Interviewer: The site on this SnoaL-like domain-containing protein from Hyphomonas mixes greasy helical side chains with acidic groups and exposed backbone. How does an antibody cover the first while satisfying the rest?

The target sequence is MVTDFGGHMTVNVSLGSYCAFWSSLVSETFCEWSLMIDSPIDVTISGDMAVAEFHTRLQGMTHENDGKSQRQHSRQMFEYARGVWRLVQEQTTIVHEEACL

The starting antibody Fv is VH: EVKLVESGGGLVQPGGSLRLSCATSGFNFSIYLMAWVRQPPGKALEWLAFINPELYRDTTDYSASVKGRFTISRDNSQSILYLQMNTLRAEDSATYYCARHDETLFSKEYWGQGTLVTVSA VL: QVLMTQTPLSLPVSLGDQASISCRSSQSLVNSYGNNYLEWYLQKPGQSPKLLIYKASNRASGVPDRFSGSGSGTDFTLKISRVEAEDLGVYYCFQYFQTPYTFGGGTKLEIK

Folding the sequences together gives this model.
């Protein structure tokens, strides 16, 4: 919670804006990187609302030539409206960090 | 290259107001958490406030010492961070630093050089 | 509010010595995943602070490996294995576990 990037707040964003935000942040941090989901995606749907919960691993080489790996836990809430699912809340928490090869 | 430059410090009387600016360049300003930290002469650093990225609607939080008197804000289109300081007191005299603080991806931090605020009768 | 207590307030050393600086928090800074939200900064005279260590034990980019952080929960230590002249200044611990975020009182590392 404390290390969350303010993500326990309700946000009004399109999926495109969310992806652009993270793409910009990752690109400013790393010169080479990969992101993969490394857990099942647990999805709960109730009416027009859905919650997705999963883990990811981001790893890469920083612009300072440091190899880094970070496991993350993500919880995302979506609302269905007008034919699209829209991200309305997200929380991403760092699980652990490590140097990689 | 990342740069943060504070300005707007100066001499002000108790009860007065002052607005500090932090001009930033070399990074995508709107995606980073920004903070103000102060240091009275010869004393420890004191965290004052942060403002969240645009994605999180620029939400804020404050230290108890300044809550209700100071307002942090940002202009994401101009890449400028602000601190509005009202009802100034002698104990607000300090060098004020702006900082980019981001811990989500391996905690890279950048600080400005500081701007001096002196509150005296 | 989380109180951060640094010891010692002043730490005289000879160049080449090992130095050890303690930081104790009034509340635990560790989350459910084992991450400690504790940073170490160095402020050299006339300069703004520079990040040395984040999440208690991770060196920031460009920080020499003679700096190491350790500890968990409420009890944290910064060690400098061989003090160099460029290491002199005031060291601060900083908690960012919960608002209001707080710095320790500082430890001045000085010759002698």
């Amino acid at each position: 919670m404390v290390t969350d990037f303010g993500g326990h707040m309700t946000v009004n964003v399109s999926l495109g804006s969310y992806c652009a935000f993270w793409s910009s942040l990752v690109s400013e941090t790393f010169c080479e990187w990969s992101l993969m989901i490394d857990s099942p995606i647990d999805v709960t749907i109730s009416g027009d609302m859905a919650v997705a919960e999963f883990h990811t691993r981001l790893q890469g080489m920083t612009h300072e030539n440091d190899g880094k790996s970070q496991r993350q836990h993500s919880r995302q809430m979506f609302e269905y409206a007008r034919g699209v699912w829209r991200l309305v809340q997200e929380q991403t928490t760092i699980v652990h960090e490590e140097a990689c090869l | 290259e990342v740069k943060l430059v504070e300005s707007g410090g100066g001499l002000v009387q108790p009860g007065g107001s002052l607005r500090l600016s932090c001009a930033t360049s070399g990074f995508n300003f709107s995606i980073y958490l920004m903070a103000w930290v102060r240091q009275p002469p010869g004393k420890a650093l004191e965290w004052l406030a942060f403002i969240n990225p645009e994605l999180y609607r620029d939400t804020t939080d404050y230290s108890a010492s300044v809550k209700g008197r100071f307002t942090i804000s940002r202009d994401n289109s101009q890449s400028i961070l602000y601190l509005q300081m009202n009802t100034l007191r002698a104990e607000d005299s300090a060098t004020y630093y702006c900082a980019r603080h981001d811990e989500t991806l391996f905690s890279k931090e950048y600080w400005g050089q500081g701007t001096l605020v002196t509150v005296s009768a | 509010q989380v109180l951060m207590t640094q010891t010692p307030l002043s730490l005289p050393v000879s160049l080449g010595d090992q130095a050890s600086i303690s930081c104790r928090s009034s509340q635990s800074l560790v989350n459910s995943y084992g991450n400690n939200y504790l940073e170490w900064y160095l402020q050299k005279p006339g300069q703004s602070p520079k990040l040395l260590i984040y999440k208690a034990s991770n060196r920031a980019s460009g920080v020499p490996d003679r700096f190491s952080g350790s500890g968990s929960g409420t009890d944290f230590t910064l060690k400098i294995s061989r003090v160099e002249a460029e290491d002199l200044g005031v060291y601060y611990c900083f908690q960012y576990f919960q608002t209001p975020y707080t710095f320790g009182g500082g430890t001045k590392l000085e010759i002698k």

Designer: Each side chain must suit its own patch. All structures and binding effects here come from computation rather than measurement. Numbering runs sequentially along each chain, and antibody residues are called heavy or light.

Interviewer: What does heavy L55→F + light Y96→S do?

Designer: Heavy L55, in CDR-H2, packs against target V13, Y18 and F21, while light Y96, in CDR-L3, has no steady contact. Predicted affinity decreases. No reliable pose emerges, so the cause is unclear.

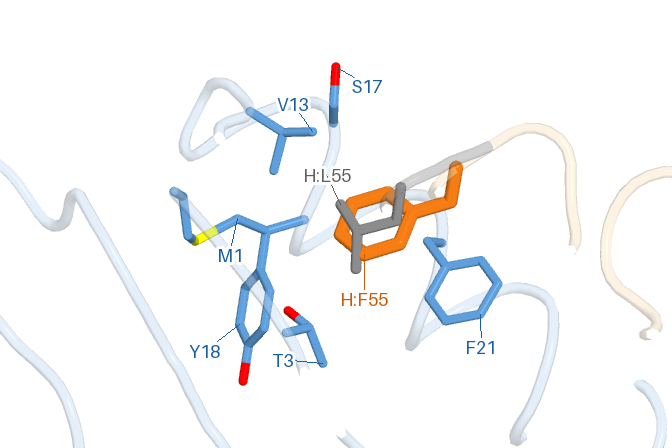
Heavy L55→F near target V13, Y18 and F21, with the old side chain gray, the new one orange and target residues blue. Dashes in these pictures mark polar contacts in a single prediction; a bond that most other predictions lack is treated as absent in the text.

Interviewer: And heavy Y56→K + light S61→R?

Designer: Heavy Y56 touches target G6 and V11 and hydrogen-bonds to E90. Light S61 meets target E64 and hydrogen-bonds to D66. Predicted affinity decreases sharply, leaving the pose uncertain. Positive charges near acids apparently cannot replace the original fit.

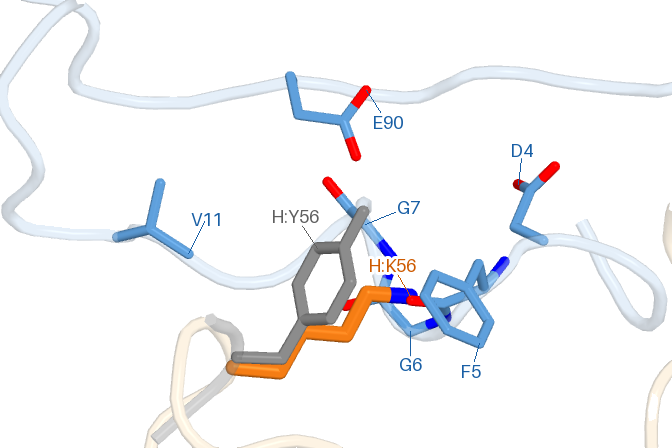
Heavy Y56→K near target G6, V11 and E90.

Interviewer: What about heavy L105→E + light Y33→S?

Designer: Heavy L105, in CDR-H3, rests on target L25, V26 and T29, and light Y33, in CDR-L1, on target T93 and V95. The decrease in predicted affinity is large, with no dependable pose. Burying a carboxylate or removing a ring could each be costly.

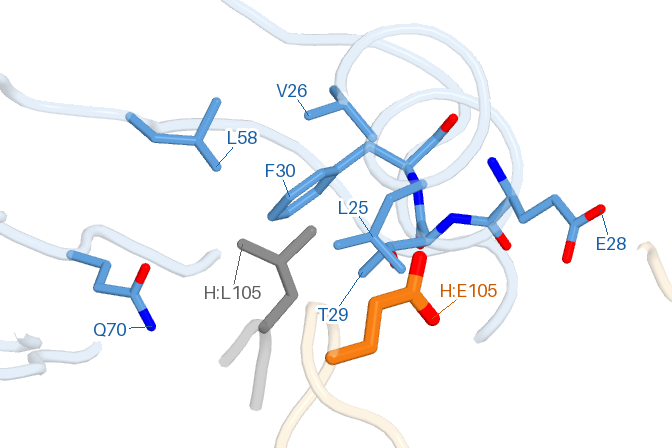
Heavy L105→E near target L25, V26 and T29.

Interviewer: How does light Y37→N + light Y101→F fare?

Designer: Light Y37 packs against target T3, and light Y101 grazes target V2. Predicted affinity decreases. The pose is unresolved, though lost packing on the target's N-terminal segment may contribute.

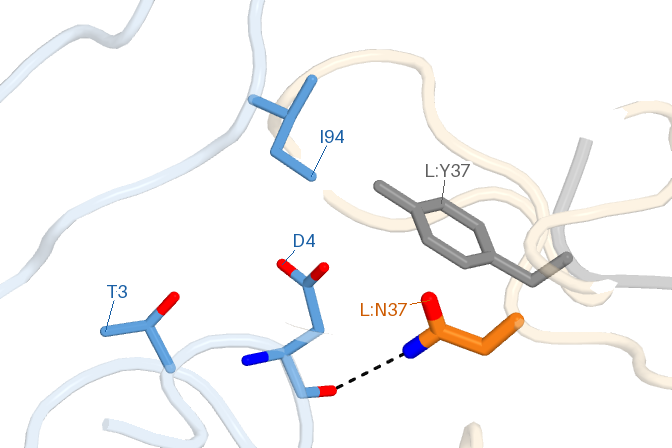
Light Y37→N near target T3 and D4.

Interviewer: Take heavy Y56→F + heavy T104→Y + light Y54→K + light F97→W.

Designer: Heavy Y56 has its bond to target E90. Heavy T104 touches target F5 and makes a backbone hydrogen bond with Q70. Light Y54, in the framework, brushes target K68 and E97, and light F97 lacks steady contact. Predicted affinity decreases steeply, and without a clear pose no single mutation can be blamed.

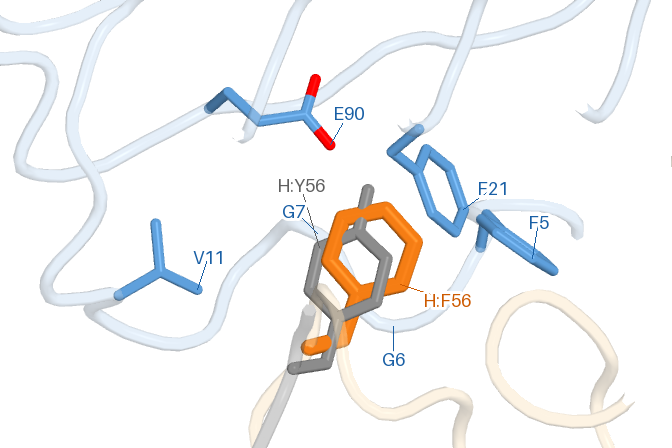
Heavy Y56→F near target G6, V11 and E90.

Interviewer: What happens with heavy N28→L + heavy F106→Y?

Designer: Heavy N28 makes a backbone hydrogen bond with target E28. Heavy F106 lies against target F30, K68, S69, Q70 and E97. There is a large decrease in predicted affinity and no trustworthy pose. The added hydroxyl may fit poorly in those close quarters.

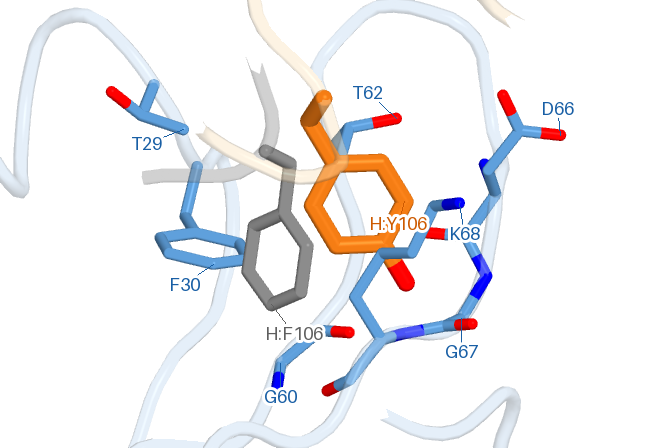
Heavy F106→Y near target F30 and K68.

Interviewer: And heavy I31→V + light Y33→L?

Designer: Heavy I31, in CDR-H1, covers target F21, S24 and L25, and light Y33 covers target T93 and V95. Predicted affinity decreases greatly. No pose settles, perhaps because both smaller side chains leave gaps.

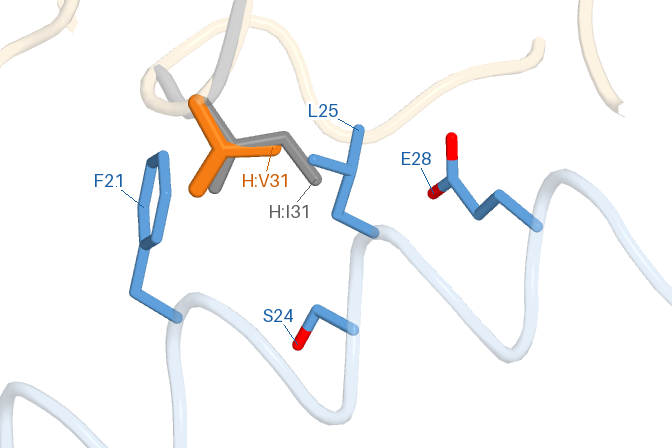
Heavy I31→V near target F21, S24 and L25.

Interviewer: What of heavy Y56→F + light Y33→V?

Designer: These tyrosines meet target G6, V11 and E90, and target T93 and V95, respectively. Again predicted affinity decreases sharply, with an uncertain pose. Phenylalanine cannot hydrogen-bond to the acid and valine lacks a broad ring face, so either loss might matter.

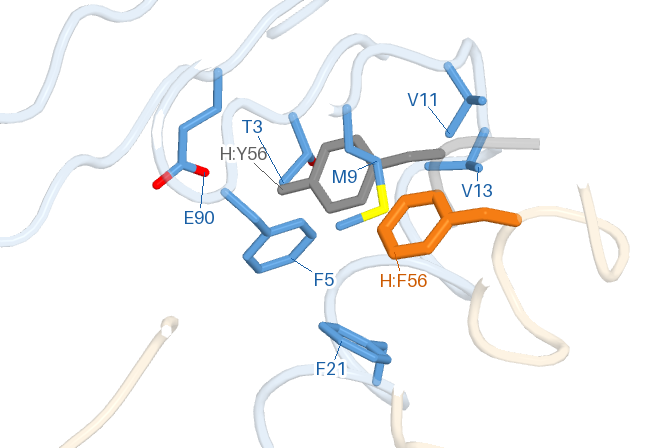
Heavy Y56→F near target V11, F21 and E90.

Interviewer: How about heavy L55→F + heavy T104→L?

Designer: Heavy L55 sits on target V13, Y18 and F21, and heavy T104 meets target F5 and Q70. Predicted affinity increases greatly, making this the working design. Heavy F55 also reaches target V11 and S17. Heavy L104 packs against target F21, W22 and L25, keeping the backbone bond to Q70. Elsewhere, heavy R57 bonds to target N12's backbone, while heavy F106 leaves target F30 and K68. Fuller hydrophobic burial probably explains the gain, though neither mutation appears alone.

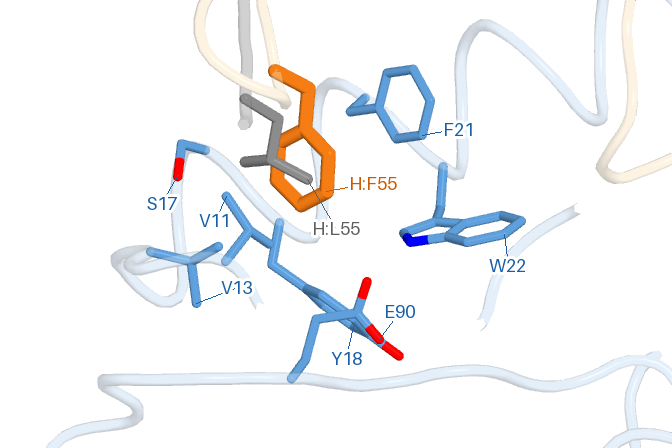
Heavy L55→F near target V11, V13, S17, Y18 and F21.

Interviewer: From there, what does heavy L105→Q + heavy S107→M + light N31→W + light N35→L do?

Designer: Heavy L105 contacts target L25, V26, T29 and L58, and heavy S107 hydrogen-bonds to target T29. Light N31 skims target D4 and I94, and light N35 bonds to the backbone of target I94 and V95. Predicted affinity decreases steeply, without a credible pose. Putting an amide on a greasy patch while removing hydrogen-bonding groups plausibly mismatches both surfaces.

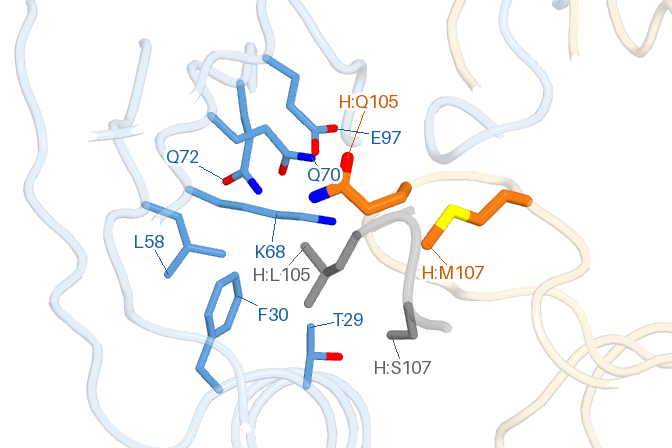
Heavy L105→Q + heavy S107→M near target T29, F30 and L58.

Interviewer: And light Y96→S + light Y101→W?

Designer: Both tyrosines only graze target F5. The result is a large decrease in predicted affinity and no firm pose. Such faint contacts do not explain it.

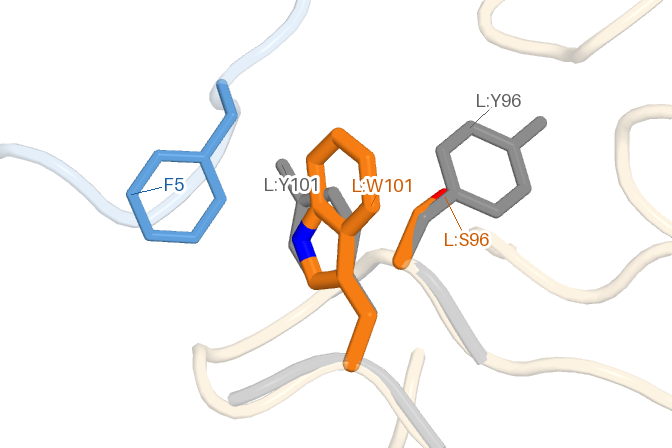
Light Y96→S + light Y101→W near target F5.

Interviewer: What about heavy H101→R + heavy S107→G?

Designer: Heavy H101 has no steady target contact, and heavy S107 bonds to target T29. Predicted affinity increases, and this becomes the working design. Neither new residue steadily touches the target, and light Y54 loses its packing on target E97. Contacts offer no explanation, though glycine might let CDR-H3 settle differently.

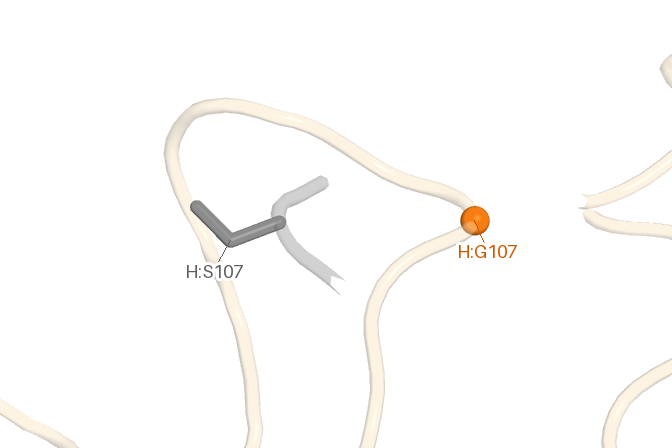
Heavy S107→G, with no target residue close enough to draw.

Interviewer: How does light Y96→S + light Y101→W fare in this background?

Designer: Here neither tyrosine steadily contacts the target. Predicted affinity decreases sharply. The replacements make no steady contact either, but the pose shifts: light Y33 forms a backbone bond with target H96, and light N35 packs against target I94 and H96. The effect may be indirect, through loop support.

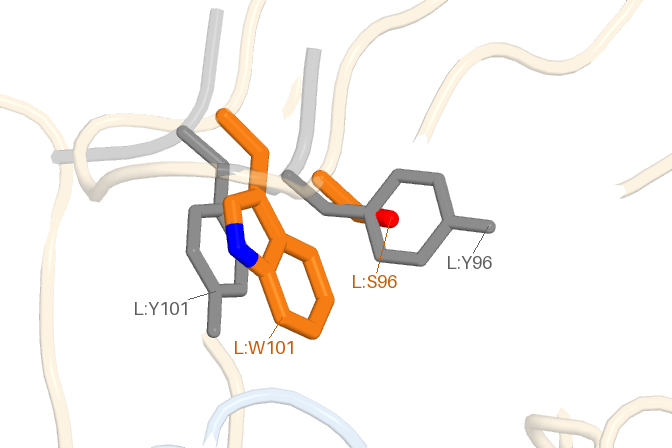
Light Y96→S + light Y101→W, with no target residue close enough to draw.

Interviewer: And heavy I31→L + light N31→T?

Designer: Heavy I31 now covers target F21, S24, L25 and E28, while light N31 has no steady partner. Predicted affinity decreases greatly, and the pose is undetermined. Together with the valine design, this suggests that isoleucine's exact shape matters, although both carry another mutation.

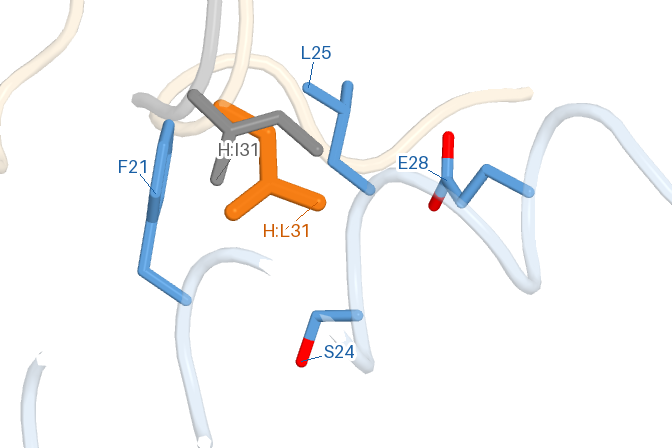
Heavy I31→L near target F21, S24, L25 and E28.

Interviewer: Consider heavy E103→D + heavy L104→F + heavy F106→L + heavy K108→R.

Designer: In this CDR-H3 stretch, heavy E103 brushes target I94 and heavy F106 packs against it. Heavy L104 meets target L25 and Q70, and heavy K108 touches target E64. Predicted affinity decreases by a wide margin. Yet heavy F104 reaches target F5, W22, L25 and L58, heavy L106 meets target T29, T62 and K68, and heavy R108 forms a salt bridge with target E64. Heavy D103 has no steady contact, and heavy F55 loses target S17. The added contacts do not explain the decrease, and may conceal strain.

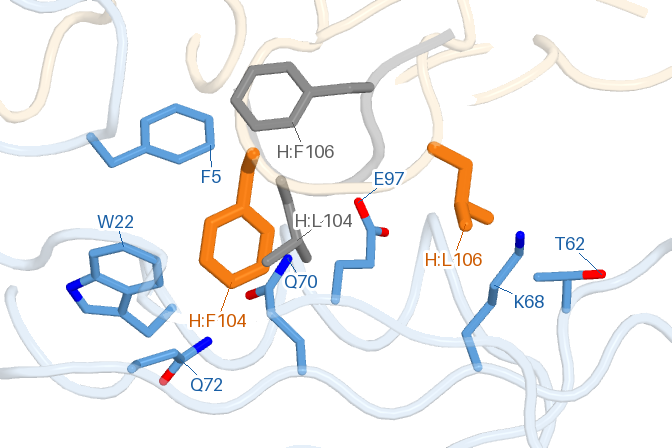
Heavy L104→F + heavy F106→L near target F5, W22, T62 and K68.

Interviewer: What does heavy P53→A + heavy F55→Y + light Y37→N + light Y101→W do?

Designer: Heavy P53 touches target F21, and heavy F55 spans target V11, V13, S17, Y18 and F21. Light Y37 rests on target V2, and light Y101 lacks steady contact. Predicted affinity increases greatly, giving a new working design. Heavy Y55 keeps the ring's packing and hydrogen-bonds to target E90. Light W101 bonds to target T3 and packs against T3 and F5. Heavy A53 and light N37 make only glancing contact. Heavy L33 and F50 also gain target F5, and light N31 bonds to target D4.

The hydroxyl and a better-held target N-terminus probably help, but the credit is shared. Both light mutations appear earlier in designs with decreased predicted affinity, so context seems to matter.

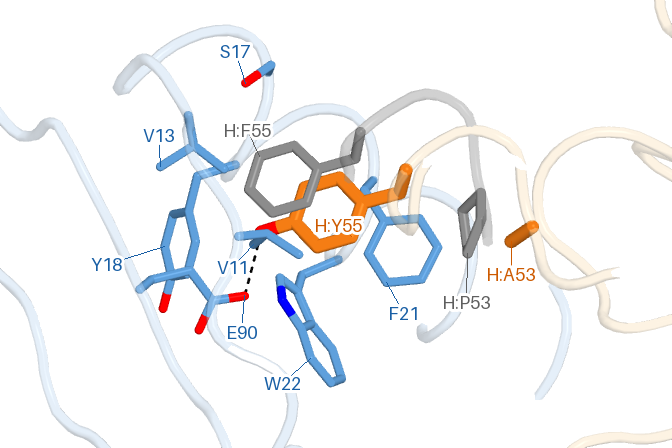
Heavy F55→Y + heavy P53→A near target Y18, F21 and E90.

Interviewer: Which design is best overall?

Designer: That one, with a confidently modelled interface and predicted affinity far above the start. It carries heavy P53→A + L55→Y + H101→R + T104→L + S107→G, and light Y37→N + Y101→W.

Its sequence is VH: EVKLVESGGGLVQPGGSLRLSCATSGFNFSIYLMAWVRQPPGKALEWLAFINAEYYRDTTDYSASVKGRFTISRDNSQSILYLQMNTLRAEDSATYYCARRDELLFGKEYWGQGTLVTVSA VL: QVLMTQTPLSLPVSLGDQASISCRSSQSLVNSYGNNNLEWYLQKPGQSPKLLIYKASNRASGVPDRFSGSGSGTDFTLKISRVEAEDLGVYYCFQYFQTPWTFGGGTKLEIK

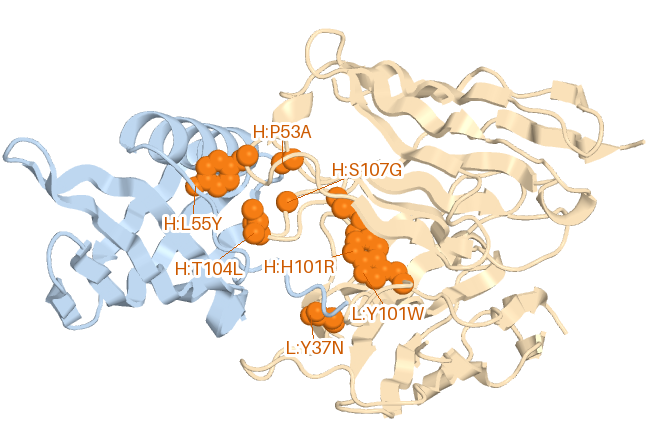
The final complex, with the target pale blue, the antibody pale orange and side chains that differ from the start as orange spheres.

Interviewer: So what does this target want from a binder?

Designer: The predictions favor close hydrophobic packing around target F21, W22 and L25, supplied by isoleucine at heavy 31 and leucines at heavy 104 and 105. They favor tyrosine at heavy 55, covering target V13 and Y18 while bonding to E90, with heavy Y56 alongside. Light Y33 covers target T93 and V95, and light W101 with its CDR-L3 neighbors holds the segment from target M1 to F5. Polar partners complete the rim: heavy Y32 for target E28, light N31 for target D4 and light S61 for target D66.

They disfavor designs with polar residues at heavy 105, serine at light 96, or replacements for heavy I31, heavy Y56 or light Y33. Those lessons all come from combined mutations, so each remains an inference.